The target is a DUF2642 domain-containing protein from Paenibacillus.

Target sequence: MNSNQMFNYNVNQPFPHPPTSHHVVVHPVDPYVVETLKSMIGKYVVLETTRGRIDGCVVDSKPDHVILDVYGKKFFVRISEIVWIMPN

Starting binder: ENIFEIQILFLKSQEHRLKSYRRELKRRKKKSKYLERAIDRKRRKIRRLIKEMEKVSDSKEAKRLLFAFKRLARQTHRLFRALRRFLESN

Structure prediction before any mutation:
Amino acid sequence: MNSNQMFNYNVNQPFPHPPTSHHVVVHPVDPYVVETLKSMIGKYVVLETTRGRIDGCVVDSKPDHVILDVYGKKFFVRISEIVWIMPN
Amino acid sequence: ENIFEIQILFLKSQEHRLKSYRRELKRRKKKSKYLERAIDRKRRKIRRLIKEMEKVSDSKEAKRLLFAFKRLARQTHRLFRALRRFLESN
């Protein structure tokens, strides 16, 4: 479920303004993708992202990004940019 | 134990996220029948692929399913981008 402050728009209308909310309800985190990546901590994965593919060992997965170790360097990949995940 | 365990979890996550977008499109005043049909079609394709992956038993079929997984994941990601653009513009 989304963060409720994004609105959720059962608010009463307080002013004579356009009736629709101007906000898009952003779906903040996909907990299944985060949980899938957490299950891979310490394991090698291949990710296709919008910027290309990256291979690395999963260090951690946070709600908005995953951290991979690639030859001793940490890479931060946004969850929203992941196209697919594969074990390596 | 299934060789596609991780891919099945990822597909389930995509299917649940499409369900959330489907609910959001239903709540909005501006509608898009095209996007609703695209979500419904992609959800059916995802569920069908999961069932095929759960039954896989030979290496040729596994190779075909992996190719199908990558293609479907790319198509679904493009649909997520279109959904975000539609909802942000409304």

Structures and outcomes here are all computed, none measured, so any binding effect described below is a computational prediction.

The first parent, meaning the best design so far, is the starting binder itself. Its A73, on the third helix, lies against the target's W84. What happens with the mutation A73S, which adds one small hydroxyl? The two designs come out level in the prediction, and the parent stays. S73 still rests against W84, while Y21 elsewhere on the binder loses its contact with the target's H27. A serine is hardly larger than an alanine, which probably explains why so little changes.

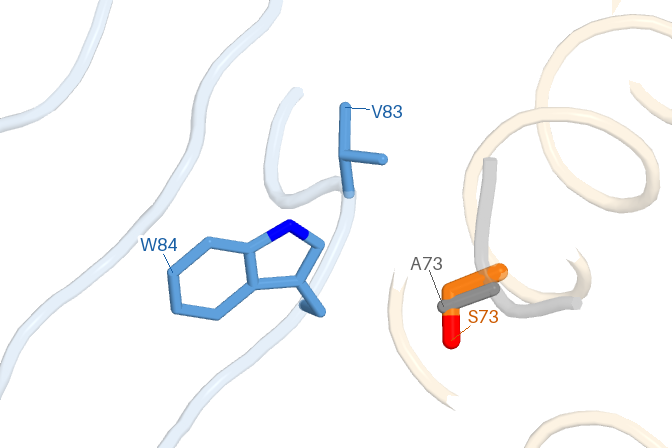
Close-up of A73S, with the old side chain in gray, the new one in orange and the target's V83 and W84 in blue. Here and below, any dashes link polar atoms that lie close in one sampled model; only those that persist from model to model count as bonds in the text.

The binder's R28 sits in a loop, where it only grazes the target's V24. Does an aromatic ring do more there, through the mutation R28F? In the prediction it draws level with the parent, which is kept. F28 finds no lasting contact, the binder's pose shifts, and Y21 again lets go of H27. The ring probably brings no benefit because it has no target surface to cover.

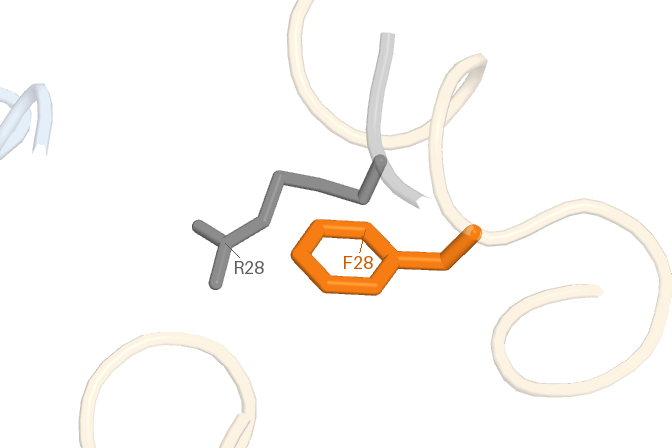
Close-up of R28F, with the old binder laid onto the new pose and no target residue close enough to be drawn.

Next come two mutations together: E24D on the first helix and E88V on the third. Neither glutamate has a steady contact with the target. Can a shorter acid and a greasy side chain find some? They do, yet the prediction puts the pair no higher than the parent, which remains in place. D24 hydrogen-bonds to the target's H27, and V88 settles against V24. The contacts alone don't explain why these additions count for nothing.

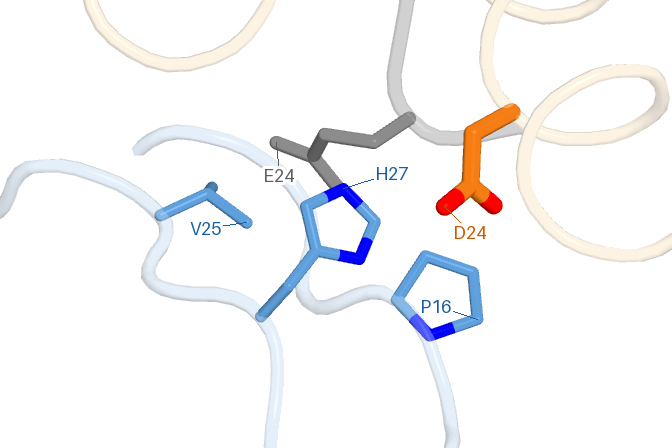
Close-up of E24D, with the target's P16, V25 and H27 drawn.

Still on the starting binder, H16 on the first helix leans on the target's Y32, and E24 touches nothing steadily. How does the parent respond to H16F and E24Q made together? The double mutant comes out ahead in the prediction and becomes the new parent. F16 now reaches P28, V29, D30, P31 and Y32, while the side chain of Q24 hydrogen-bonds to the backbone of V26. A nonpolar ring plausibly suits this proline-rich stretch, but the pair shares the credit, since this trial can't divide it.

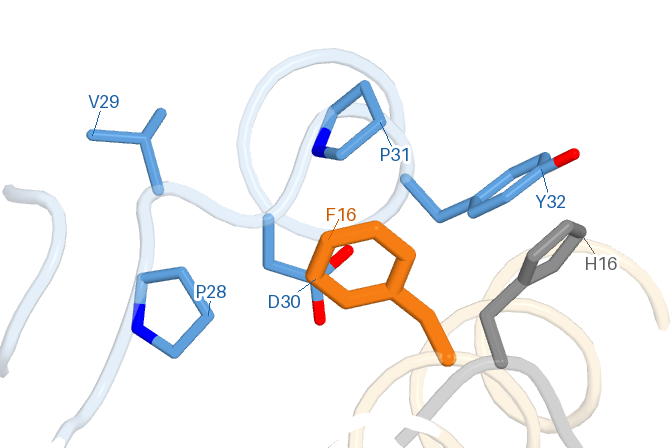
Close-up of H16F, with the target's P28, V29, D30, P31 and Y32 drawn.

In the new parent, K70 on the third helix lies along the target's W84. What does K70D do, swapping a long, positively charged side chain for a short, negative one? It falls far behind in the prediction, and the parent stays. The model no longer settles on a reliable placement for the binder, so there are no new contacts to read. One likely reason is that aspartate is too short to cover the tryptophan as lysine does.

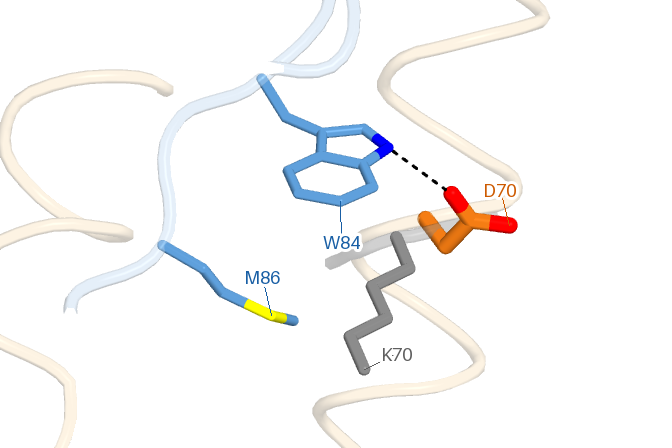
Close-up of K70D, with the target's W84 and M86 drawn.

One turn before F16, the binder's S13 hydrogen-bonds to the target's D30 and also touches Y32 and V33. Could a histidine, larger but still polar, do the same job in S13H? The mutation comes out behind in the prediction and isn't kept. H13 touches D30 and V33 but loses the hydrogen bond and Y32. Contacts made by L9 and R28 also drop away. The bulkier ring probably fits poorly in a place that serine fills neatly.

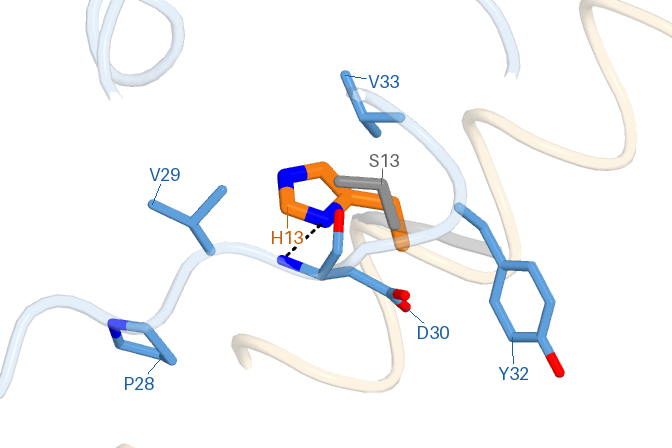
Close-up of S13H, with the target's P28, D30, Y32 and V33 among the residues drawn.

The same serine can be changed more gently. S13T keeps the hydroxyl and adds a single methyl group, so does the bond to D30 survive? The prediction puts this mutation far behind, and the parent holds. No trustworthy pose emerges, so the fate of that bond can't be read. Since a larger side chain also loses ground in S13H, tight space around this position is a reasonable inference.

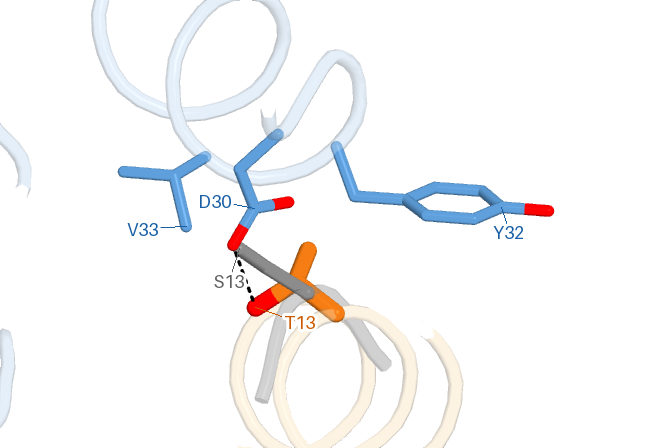
Close-up of S13T, with the target's D30, Y32 and V33 drawn.

In this parent, R28 does more than it did at the start: its side chain hydrogen-bonds to the backbone of the target's H22 and V24. K70 still covers W84. What if both become nonpolar, as R28L and K70M? The pair comes out behind in the prediction, leaving the parent unchanged. L28 has no steady contact, whereas M70 touches both W84 and M86. Leucine can't replace arginine's hydrogen bonds, which may account for the loss, though the trial doesn't separate the two mutations.

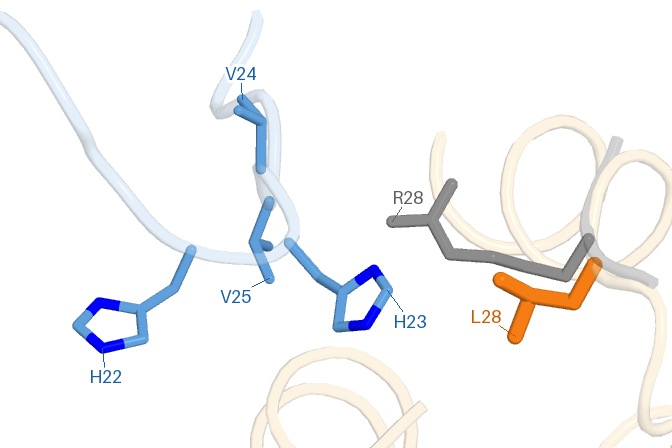
Close-up of R28L, with the target's H22, H23, V24 and V25 drawn.

Now Y21L is joined by A73S, seen earlier on the starting binder. Y21, on the first helix, lightly brushes the target's V25 and H27, and A73 rests against W84. Does losing the aromatic ring matter? The pair ends level with the parent in the prediction and isn't carried forward. L21 still brushes V25 but not H27, and S73 keeps W84. Contacts this light probably have little to lose.

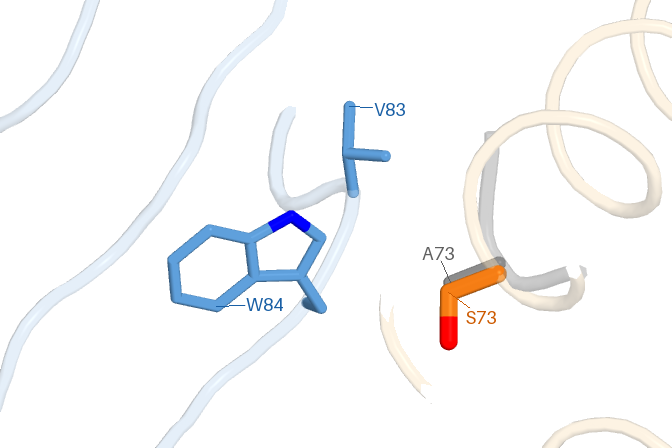
Close-up of A73S in this pairing, with the target's V83 and W84 drawn.

S59 lies on the third helix, with no steady contact to the target. Can the long, charged side chain of S59K reach across? The prediction shows no real difference, and the parent stays. K59 touches nothing on the target either, though R28 loses its packing against H22. A position this remote from the target probably has little direct say in binding.

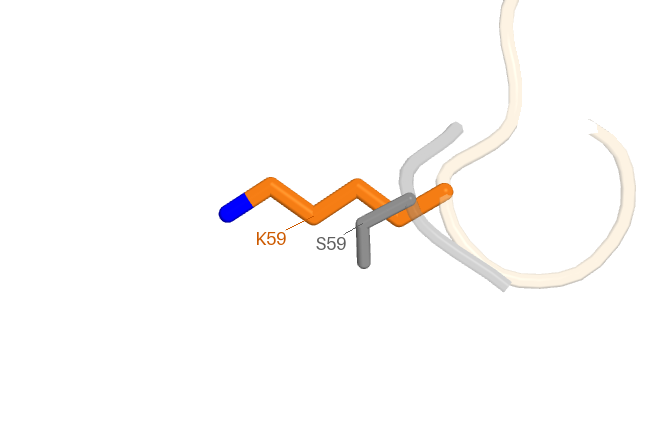
Close-up of S59K, with no target residue close enough to be drawn.

Near the end of the third helix, the binder's R84 just reaches the target's V25. What follows from reversing its charge with R84E? The mutation comes out ahead in the prediction, and E84 joins the parent. Its contacts remain slight, now with V25 and H27. Because the contact hardly grows, the change of charge is the likelier cause, perhaps through a better match to the nearby histidine.

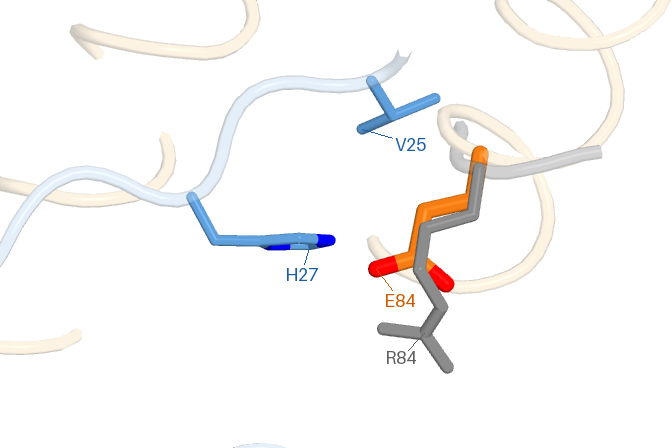
Close-up of R84E, with the target's V25 and H27 drawn.

N90, the binder's last residue, lightly meets the target's H23. Is its polar side chain needed, or will N90A do as well? The prediction can't tell the two designs apart, so the parent is retained. A90 hydrogen-bonds to H23 through its own backbone, and E84 sits more firmly against H27. A backbone bond doesn't depend on the asparagine side chain, which fits the even result.

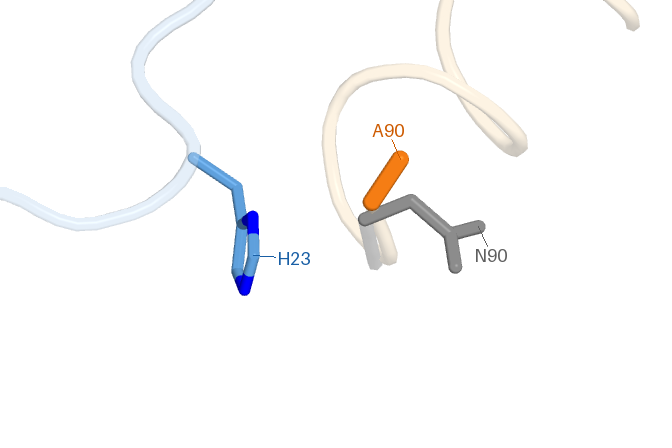
Close-up of N90A, with the target's H23 drawn.

At the other end of the binder, Q7 on the first helix skims the target's I85, M86 and P87. Does a negative charge matter here, as in Q7E? It comes out neither ahead nor behind in the prediction, and the parent continues. E7 skims the same three residues. The side chain is nearly the same size and sits at the edge of the contact, so the added charge probably meets little that responds to it.

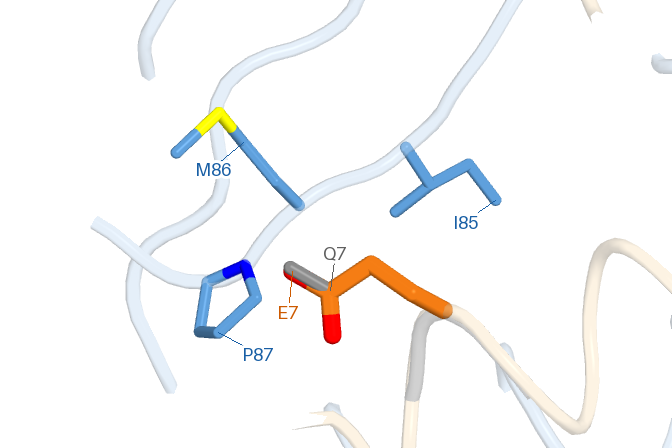
Close-up of Q7E, with the target's I85, M86 and P87 drawn.

R17, beside F16 on the first helix, has light contact with the target's D30, I79 and S80. R17K keeps the positive charge, so is anything lost? The mutation comes out behind in the prediction and is dropped. K17 sits more closely against D30 but no longer reaches I79 or S80, and L9, S13 and F16 each lose a contact. Charge is unchanged, so arginine's larger head group is probably what matters.

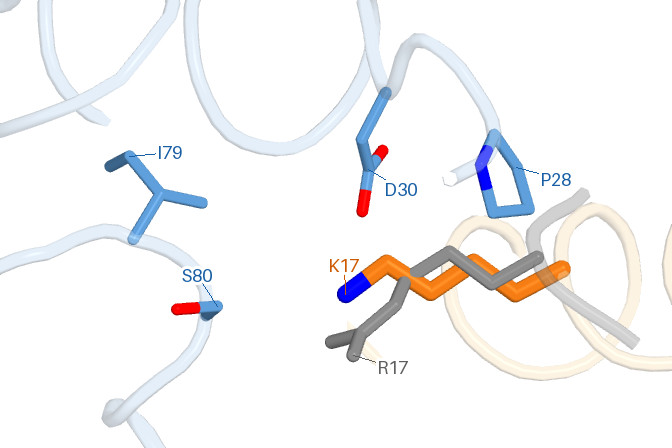
Close-up of R17K, with the target's P28, D30, I79 and S80 drawn.

E84, now part of the parent, can be tested by removing its charge while nearly keeping its shape. Does E84Q hold the position, given the same light touch on V25 and H27? It comes out behind in the prediction, and E84 stays. Q84 brushes the same two target residues, while F16 loses V29. With size and contacts so alike, the missing negative charge is the likeliest reason, in line with R84E.

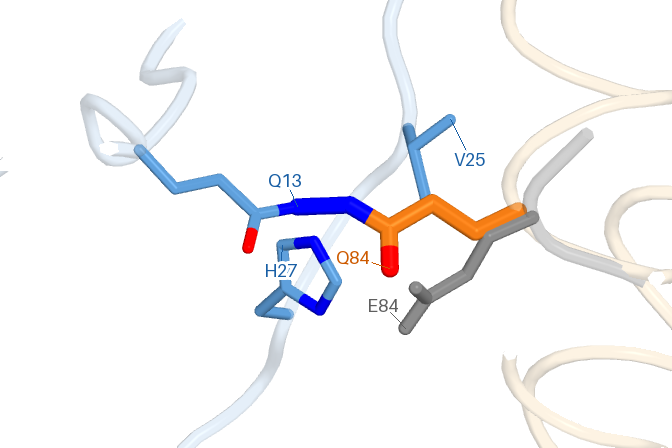
Close-up of E84Q, with the target's Q13, V25 and H27 drawn.

Y21 returns with a subtler mutation, Y21F, which keeps the ring and removes only the hydroxyl. Does that group contribute to the light contact with V25 and H27? Parent and mutant finish level in the prediction, and the tyrosine remains. F21 touches the same two residues. The hydroxyl makes no steady hydrogen bond to the target in the parent, so little is given up.

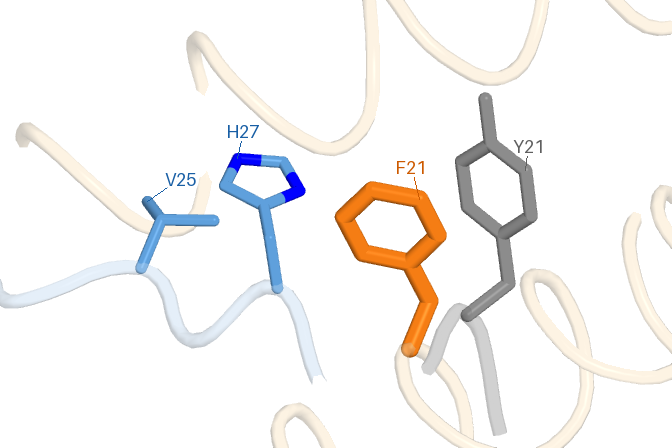
Close-up of Y21F, with the target's V25 and H27 drawn.

Q24 entered the parent alongside F16, and its side chain hydrogen-bonds to the backbone of V26. Q24E restores the original glutamate while leaving F16 in place. Is the glutamine needed? The mutation comes out behind in the prediction, so Q24 is kept. E24 has no steady contact with the target, and F16 loses V29. The lost hydrogen bond is a plausible cause, and the result suggests that glutamine contributed to the earlier paired gain.

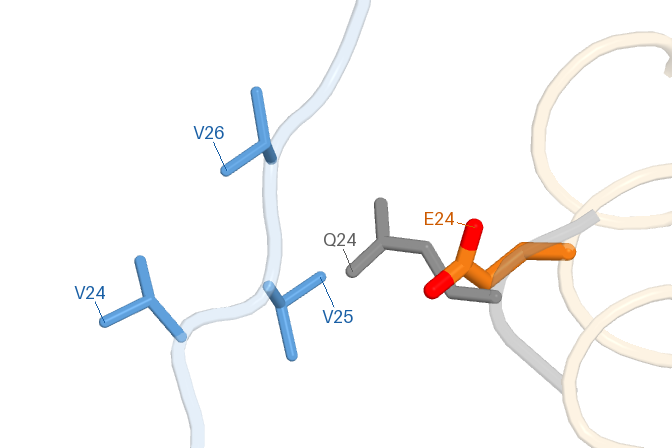
Close-up of Q24E, with the target's V24, V25 and V26 drawn.

F69, on the third helix, lies against the target's W84. F69Y adds a hydroxyl to that ring, so does a polar group help or hurt here? The mutation comes out ahead in the prediction, and Y69 enters the parent. The ring stays against W84, and the side chain gains a hydrogen bond to the backbone of I85. That extra bond, made without giving up the aromatic contact, probably explains the gain.

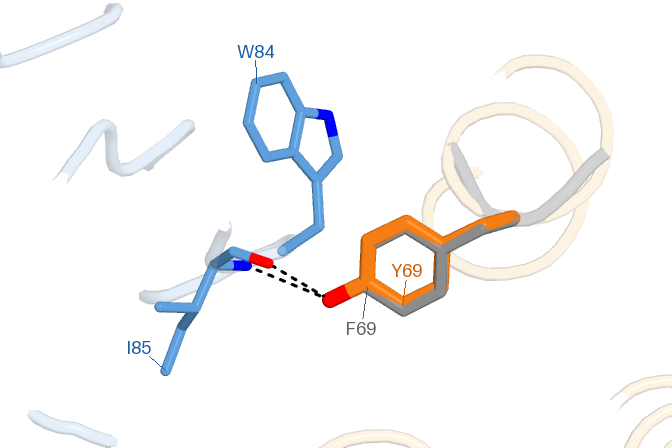
Close-up of F69Y, with the target's W84 and I85 drawn.

This last parent is the best design overall. It carries H16F, E24Q, R84E and F69Y, and the prediction places it far ahead of the starting binder.

Final binder: ENIFEIQILFLKSQEFRLKSYRRQLKRRKKKSKYLERAIDRKRRKIRRLIKEMEKVSDSKEAKRLLFAYKRLARQTHRLFRALERFLESN

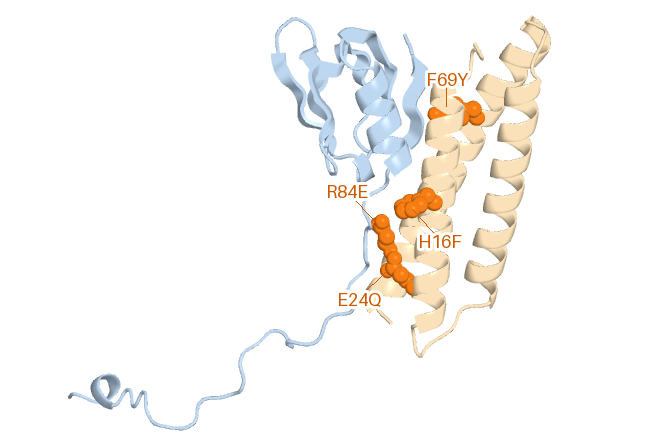
The whole final complex, with the target in pale blue, the binder in pale orange and the side chains that differ from the start as orange spheres.

What does this target want from a binder? The predictions favor a first helix that sets nonpolar side chains against it: I6 on M40 and P87, F10 on V33 and the run from I82 to I85, and F16 along P28 to Y32. F16's own share of its paired gain stays unproven. Between F10 and F16, position 13 favors a small serine bonded to D30; both larger replacements fall behind. Position 17 favors arginine over lysine, and position 24 favors glutamine, which can bond to the backbone of V26.

On the third helix, W84 is the center. Y69 covers it and bonds to the backbone of I85, while A73 lies alongside and tolerates serine. K70 is best left long: aspartate falls far behind, and methionine has been tried only together with R28L. R74 forms a salt bridge with E48, though no trial tests it. Near H27, position 84 favors a negative charge over either a positive or a neutral side chain.

Avoid bulk at position 13, a short acid at position 70 and the loss of glutamine's bond at position 24. Losing arginine at position 28 may also cost something, but only a paired trial hints at it. Expect little from mutations at the edge, such as those at 7, 21, 59 and 90. New contacts alone are no guarantee either, as E24D with E88V shows.